Student: The target is a site-specific integrase from Lachnospiraceae, possibly just one domain of it: MNSVSPIKSREKVREICKFLKLTNERNFILFMLGIYSGLRVSDILKLKAKDVTGKSHFILKEGKTGKTQKLIICDELKKELKWYCKNMMPDDYIIPSRVTKEGRKKPITRQRAFQILKEVAIEFEEDNIACHSMRKTFGYHYYKNTGDIATLQKIFNHSTPRETLIYIGIEQAEKDKAMKKFKY

The starting design is a 68-residue minibinder: MSEELEVLLDELNEEAEKAPELGELLNAQTTTILEMVKNGTPNEELVATAETFIEEFIATAKEAKAAQ

Modelled complex:
């Protein structure tokens, strides 16, 4: 029941990426997708090689409206996906289950994705890492780099900019900074 | 974690998708595995435990159906 927080340290994000890239390429790509795009885990798990190979954007359908949203695949992520997907068939899921018994390829489950993030949390002694941590981490660092809350509001489908600032942990960070320096 | 253990954890979760009513069992089994990893349990023991957990999950799912 703990609240989910972004990973605010850029160094920690890089350490996690290095670790996963060296130890588990599939889980590395899962994490990269989460932190570079802000996609929901359920949308990440549906991605196939054809959805990203030679593409400039992710194409997402909003469940309530059926409206299509396009999100650019940033250069850093595109580079990693190009290498990772080079030997995949077009209909291969990019986050596949490693089970080979059934002959059919499936993505991992949402619960498995949660467990993967929990494994990362244990390795890096980070409390409160969950699937939403990736989405919040993306939003936090995007905002810190650009100041562009309006784009994030649209990506997250939030009603107000304040809702987005709360979601990505910016208001808490500003309160903490102000109070830390307080003296009479 | 080893690739062998990753395959078994993927498999356990696929079995759990077939029996979503057993979510508490899945959580208990995976929590146990993660605690064992944290405590430095050798990979051979982790693999054996995961294999046992898959068998337990399947057996429990079959018993749940038979009790209907």
């Amino acid at each position: 029941m703990n609240s989910v927080s972004p990973i605010k340290s850029r160094e920690k994000v890089r350490e996690i990426c290095k670790f996963l890239k060296l130890t588990n390429e599939r889980n590395f790509i899962l994490f990269m997708l989460g932190i570079y795009s802000g996609l929901r885990v359920s949308d990440i798990l549906k991605l196939k090689a054809k959805d990203v190979t030679g593409k400039s954007h992710f194409i997402l359908k909003e469940g309530k409206t059926g409206k299509t949203q396009k999100l650019i695949i940033c250069d850093e992520l595109k580079k990693e996906l190009k290498w990772y997907c080079k030997n995949m068939m077009p209909d291969d899921y990019i986050i596949p289950s490693r089970v080979t018994k059934e002959g059919r390829k499936k993505p991992i489950t949402r619960q498995r994705a949660f467990q993967i993030l929990k494994e990362v949390a244990i390795e890096f002694e980070e409390d409160n890492i969950a699937c939403h941590s990736m989405r919040k981490t993306f939003g936090y660092h995007y905002y810190k780099n650009t100041g562009d809350i309006a784009t994030l509001q649209k990506i997250f489908n939030h009603s107000t900019p304040r809702e987005t600032l709360i979601y990505i942990g910016i208001e808490q960070a500003e309160k903490d900074k102000a109070m830390k320096k307080f003296k009479y | 974690m080893s690739e062998e253990l990753e395959v078994l954890l993927d498999e356990l979760n696929e079995e759990a998708e077939k029996a979503p009513e057993l979510g508490e069992l899945l959580n208990a089994q995976t929590t146990t595995i993660l605690e064992m990893v944290k405590n430095g349990t050798p990979n051979e023991e982790l693999v054996a435990t995961a294999e046992t957990f898959i068998e337990e999950f399947i057996a429990t799912a079959k018993e749940a159906k038979a009790a209907q």

Where does it sit?

Tutor: Its first two helices lie against a patch that includes the target's loop residues S97, R98, V99 and T109 and helical residues R26, Q111, R112, Q115, K118, E119 and I122. Every structure and outcome here is computed, and no binding has been measured.

Student: What does V7L/E14R do in the first round?

Tutor: Predicted affinity falls sharply. In the binder's first helix, V7 rests against the target's R98, while E14 hydrogen-bonds to S97 and touches V99. The variant has no reliable pose, and the replacements' effects cannot be separated. The start remains the baseline, our best design so far.

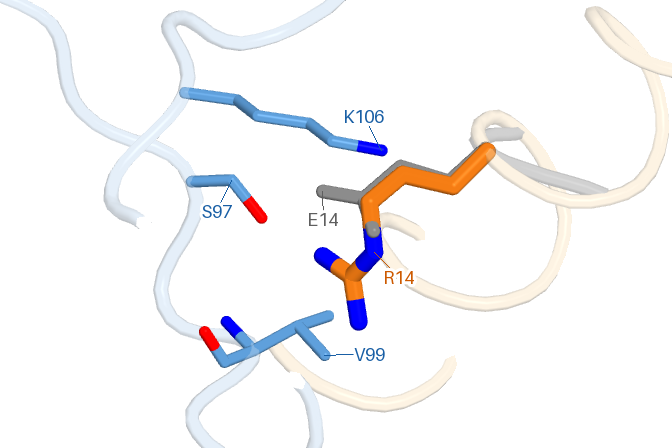
E14R overlaid on the baseline pose near S97, V99 and K106, with the old side chain gray, the new one orange and target residues blue. Only one of the repeated predictions is pictured each time, with dashes for its possible hydrogen bonds; the text counts only contacts that most of the models share.

Student: What about E17K, further along that helix?

Tutor: It is predicted to bind far worse and is dropped. E17 lies against the target's T109, whereas the lysine variant cannot be placed with confidence. The target's nearby positive charges may repel it.

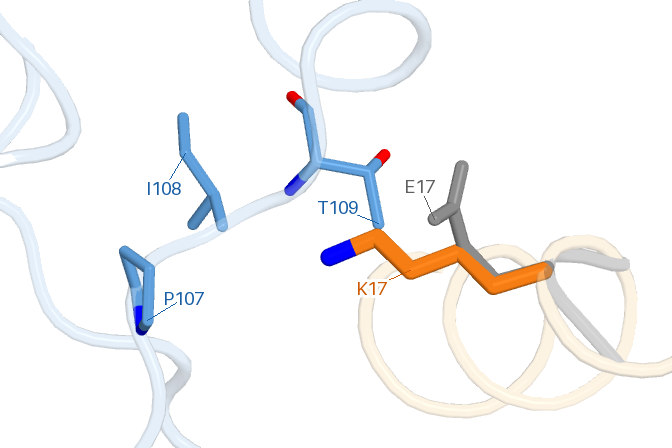
E17K overlaid on the baseline pose near P107, I108 and T109.

Student: And N13G/A28G?

Tutor: The modelled interaction gets stronger, and both are kept. N13 touched the target's R112 and hydrogen-bonded to Q115; G13 instead makes a backbone hydrogen bond to T109. The binder's E14 gains a salt bridge to K106, and its A16 meets Q111. Glycine may let the helix settle closer. Position 28, in the second helix, has no lasting target contact either way, but its contribution is not isolated.

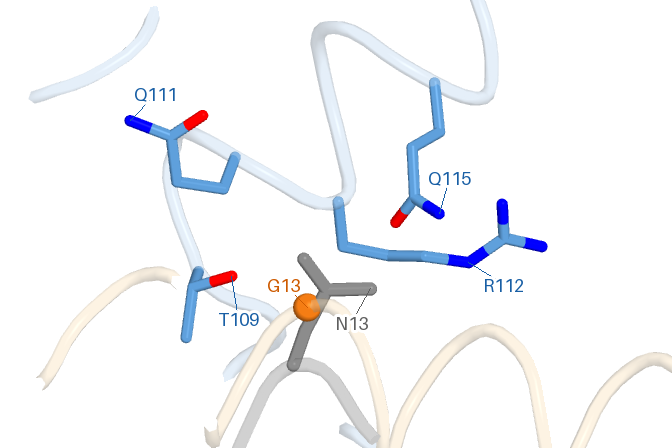
N13G with the target's T109, Q111, R112 and Q115.

Student: How does L34F fare in the second helix?

Tutor: It is predicted to boost binding and joins the baseline. Leucine touched the target's K118, E119 and I122; phenylalanine keeps E119 and I122, and the binder's E35 now reaches I122 too. The ring plausibly suits this partly nonpolar surface.

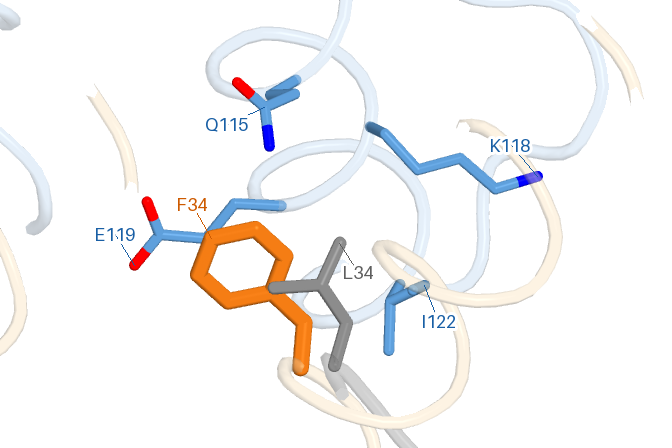
L34F with the target's Q115, K118, E119 and I122.

Student: What does E17K do on this baseline?

Tutor: Predicted affinity again drops steeply, so glutamate stays. E17 now touches the target's T109 and Q111 and forms a salt bridge with R110. The variant's pose is uncertain, but lysine would bring a like charge toward that arginine.

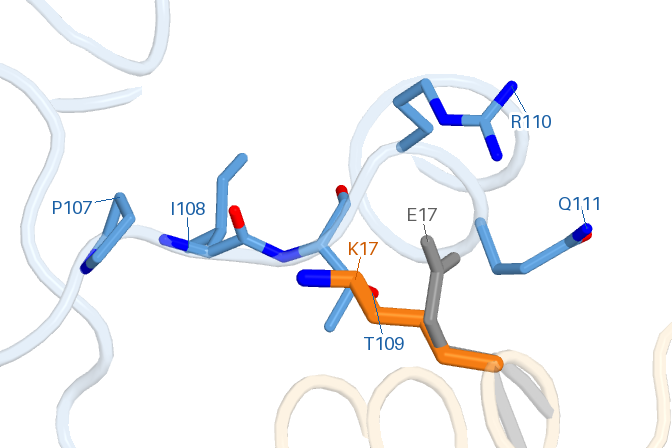
E17K overlaid on the baseline pose near R110, Q111 and the P107–T109 stretch.

Student: What happens with E6R/L26V?

Tutor: The pair is predicted to bind much more weakly and is discarded. The binder's E6 hydrogen-bonds to the target's N24 and pairs with R98, while its L26 lies against Q111 and Q115. No dependable pose emerges. Charge repulsion, valine's shorter reach or both could be responsible.

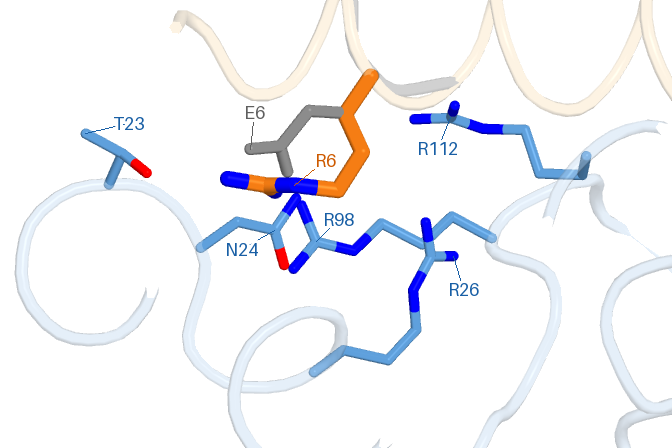
E6R overlaid on the baseline pose near N24, R26, R98 and R112.

Student: And E35Y?

Tutor: The modelled interaction gets much weaker, so E35 remains. Tyrosine touches the target's I122, as glutamate did. Elsewhere, the binder's E17 and L26 stop packing against Q111, and its N27 loses a hydrogen bond to K118, though new contacts appear, including E11 with the target's K101. The bulky ring may shift the fit, but the contacts do not clearly explain so large a fall.

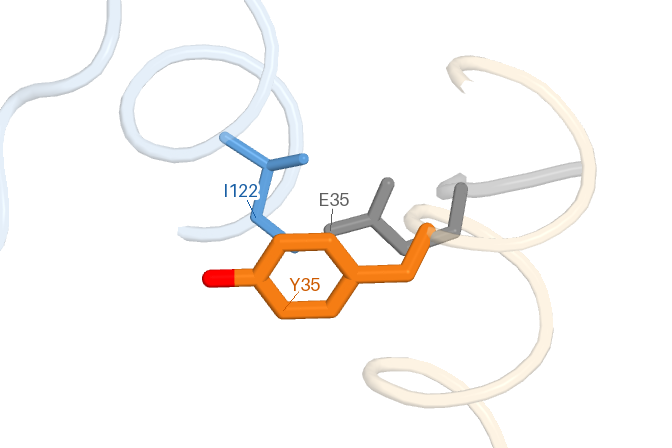
E35Y beside the target's I122.

Student: What does F34I give?

Tutor: Predicted affinity is about unchanged, and F34 stays. Isoleucine touches the same target residues, E119 and I122, although the binder's N27 and K38 lose hydrogen bonds. An aromatic ring therefore seems unnecessary, and these contacts do not explain why leucine fared worse.

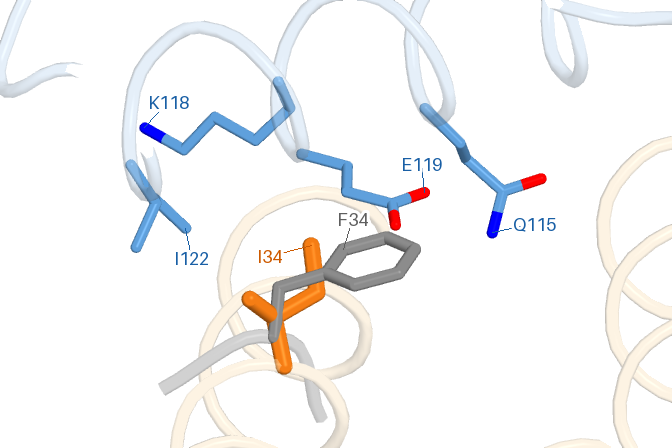
F34I with the target's Q115, K118, E119 and I122.

Student: Back in the first helix, what about L9N?

Tutor: It is predicted to diminish binding greatly and is set aside. L9 rests against the target's R112, and with asparagine no trustworthy pose is found. Arginine's stem offers a nonpolar surface that probably suits leucine better than a polar amide.

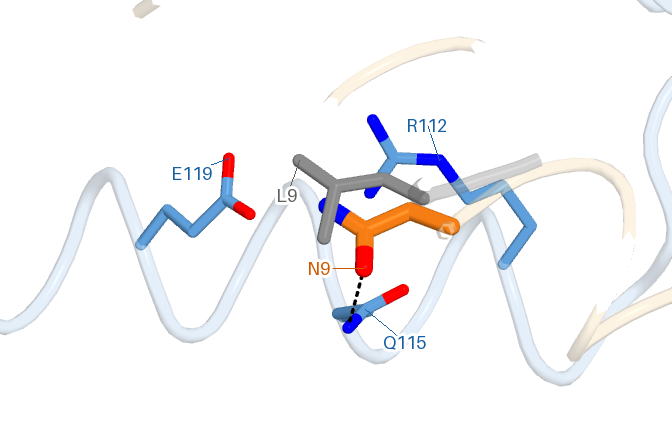
L9N near the target's R112, Q115 and E119.

Student: And A48K, in the third helix?

Tutor: This variant is predicted to bind more tightly and becomes the baseline. Neither alanine nor lysine makes lasting contact with the target, so the contacts leave the gain unexplained.

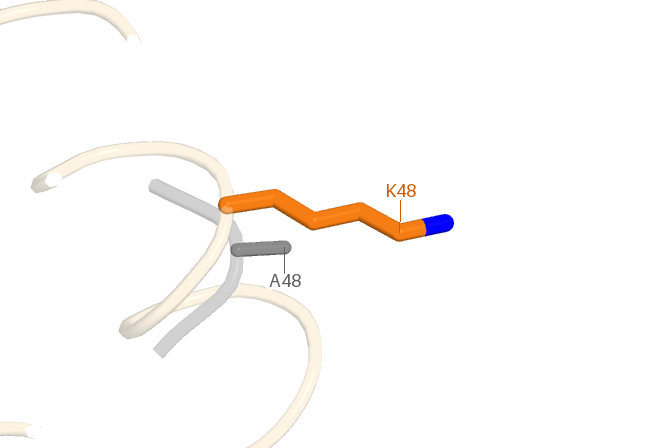
A48K, with no target residue close enough to draw.

Student: How does E14K fare?

Tutor: The modelled interaction holds roughly steady, and E14 is retained. Glutamate hydrogen-bonds to the target's S97, pairs with K106 and touches V99 and T109; lysine only grazes the last two. Those polar contacts seem dispensable, which also cautions against blaming charge reversal alone in round one.

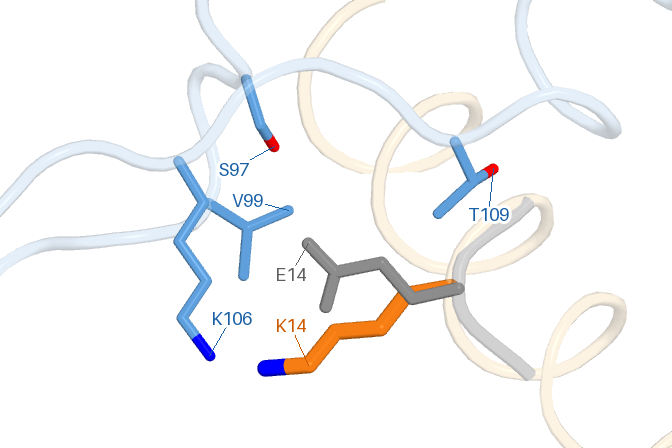
E14K with the target's S97, V99, K106 and T109.

Student: What about E11Y/L46V/E51R?

Tutor: Predicted affinity rises, and all three carry forward. E11 only brushed the target's V99, whereas tyrosine packs against it, a sensible match for a nonpolar side chain. Positions 46 and 51, in the third helix, have no steady target contact before or after. The credit belongs to the set.

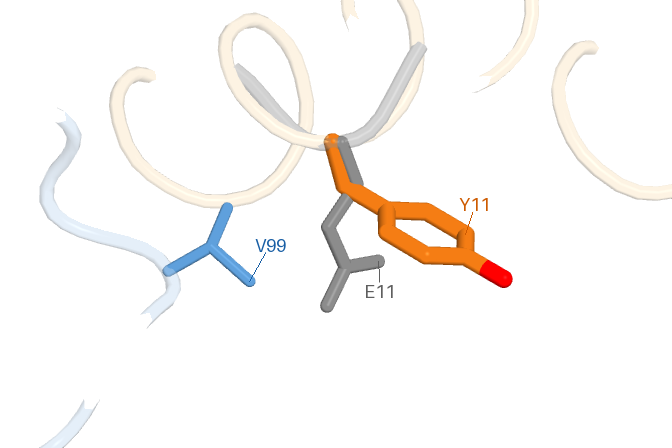
E11Y beside the target's V99.

Student: And L26S/E35I?

Tutor: That design is predicted to bind much worse, and neither replacement is kept. Serine trades leucine's packing against the target's Q111 and Q115 for a hydrogen bond to Q111, and isoleucine loses glutamate's slight touch on I122. The binder's N27 and T30 also lose hold of K118. The second helix may be loosening, through either replacement or both.

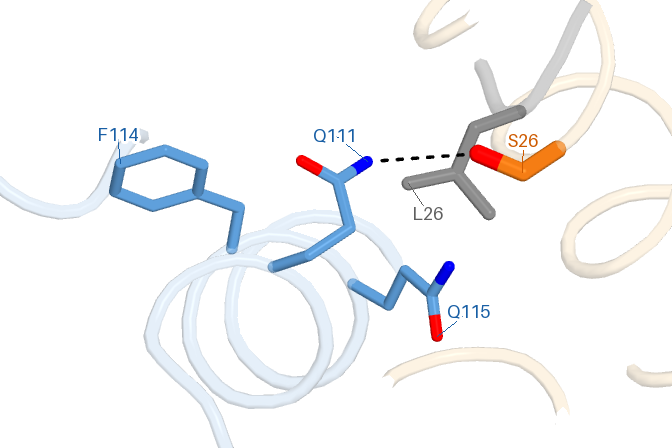
L26S with the target's Q111, F114 and Q115.

Student: What does G13A do?

Tutor: Predicted affinity falls a long way, so glycine stays. Alanine touches the target's Q111 and R112, but the backbone hydrogen bond to T109 disappears. The binder's A16 leaves Q111, and its E17 loses the salt bridge to R110. Even a methyl group seems to hold the helix off the surface.

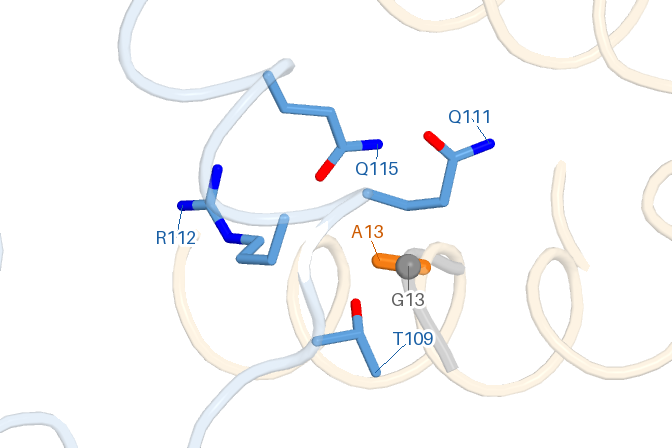
G13A with the target's T109, Q111, R112 and Q115.

Student: And Y11W?

Tutor: It is predicted to bind about equally well, and Y11 stays. Tyrosine packs against the target's V99 while tryptophan merely skims it, suggesting that close packing here matters little.

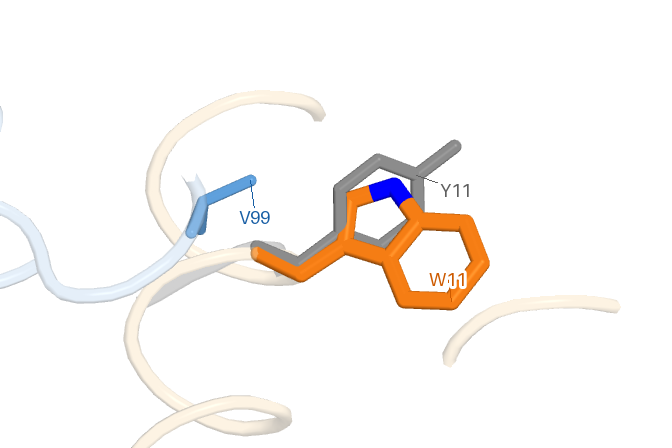
Y11W beside the target's V99.

Student: What happens with L9F/G13K/L26A?

Tutor: The modelled interaction gets far weaker, and the baseline stands. The original residues contact the target's R112, T109 and Q111/Q115, respectively; the variant has no credible pose. Lysine probably crowds position 13, given alanine's result, but the other replacements may contribute.

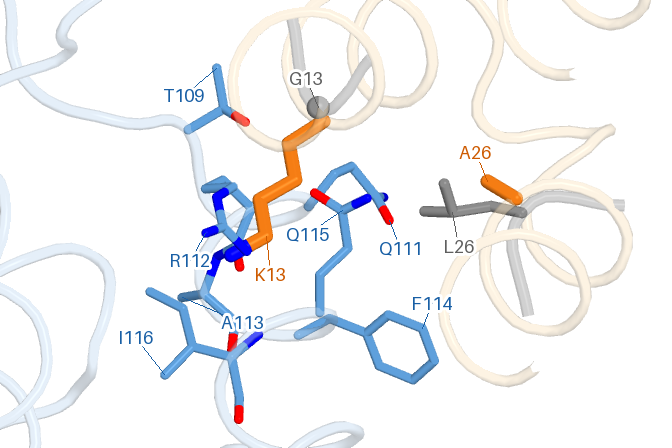
G13K and L26A overlaid on the baseline pose near T109, Q111, R112, F114 and Q115.

Student: Which design comes out best overall?

Tutor: The one from round twelve, carrying E11Y/N13G/A28G/L34F/L46V/A48K/E51R. It has a confidently modelled interface and is predicted to bind far better than the start: MSEELEVLLDYLGEEAEKAPELGELLNGQTTTIFEMVKNGTPNEEVVKTARTFIEEFIATAKEAKAAQ

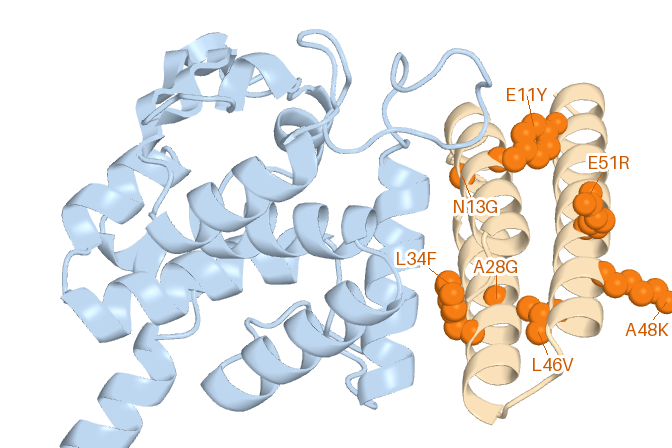
The final complex, with the target pale blue, the binder pale orange and side chains that differ from the start as orange spheres.

Student: So what does this target want from a binder?

Tutor: The predictions favor an acidic first helix lying close to the target. Single replacements support glycine at binder position 13 beside the target's T109, leucine at 9 against R112, and glutamate at 17 facing R110. The binder's E6 and D10 pair with the target's R26 and R112, though neither is tested alone. Position 14 tolerates lysine, and 11 takes tyrosine or tryptophan.

On the second helix, the predictions favor phenylalanine or isoleucine at 34, near the target's E119. Leucine at 26, against Q111 and Q115, looks worth keeping, although its replacements always come with others. Lysine at 48 helps for no evident reason. They argue against a side chain at 13, a positive charge at 17, a small polar residue at 9 and tyrosine at 35.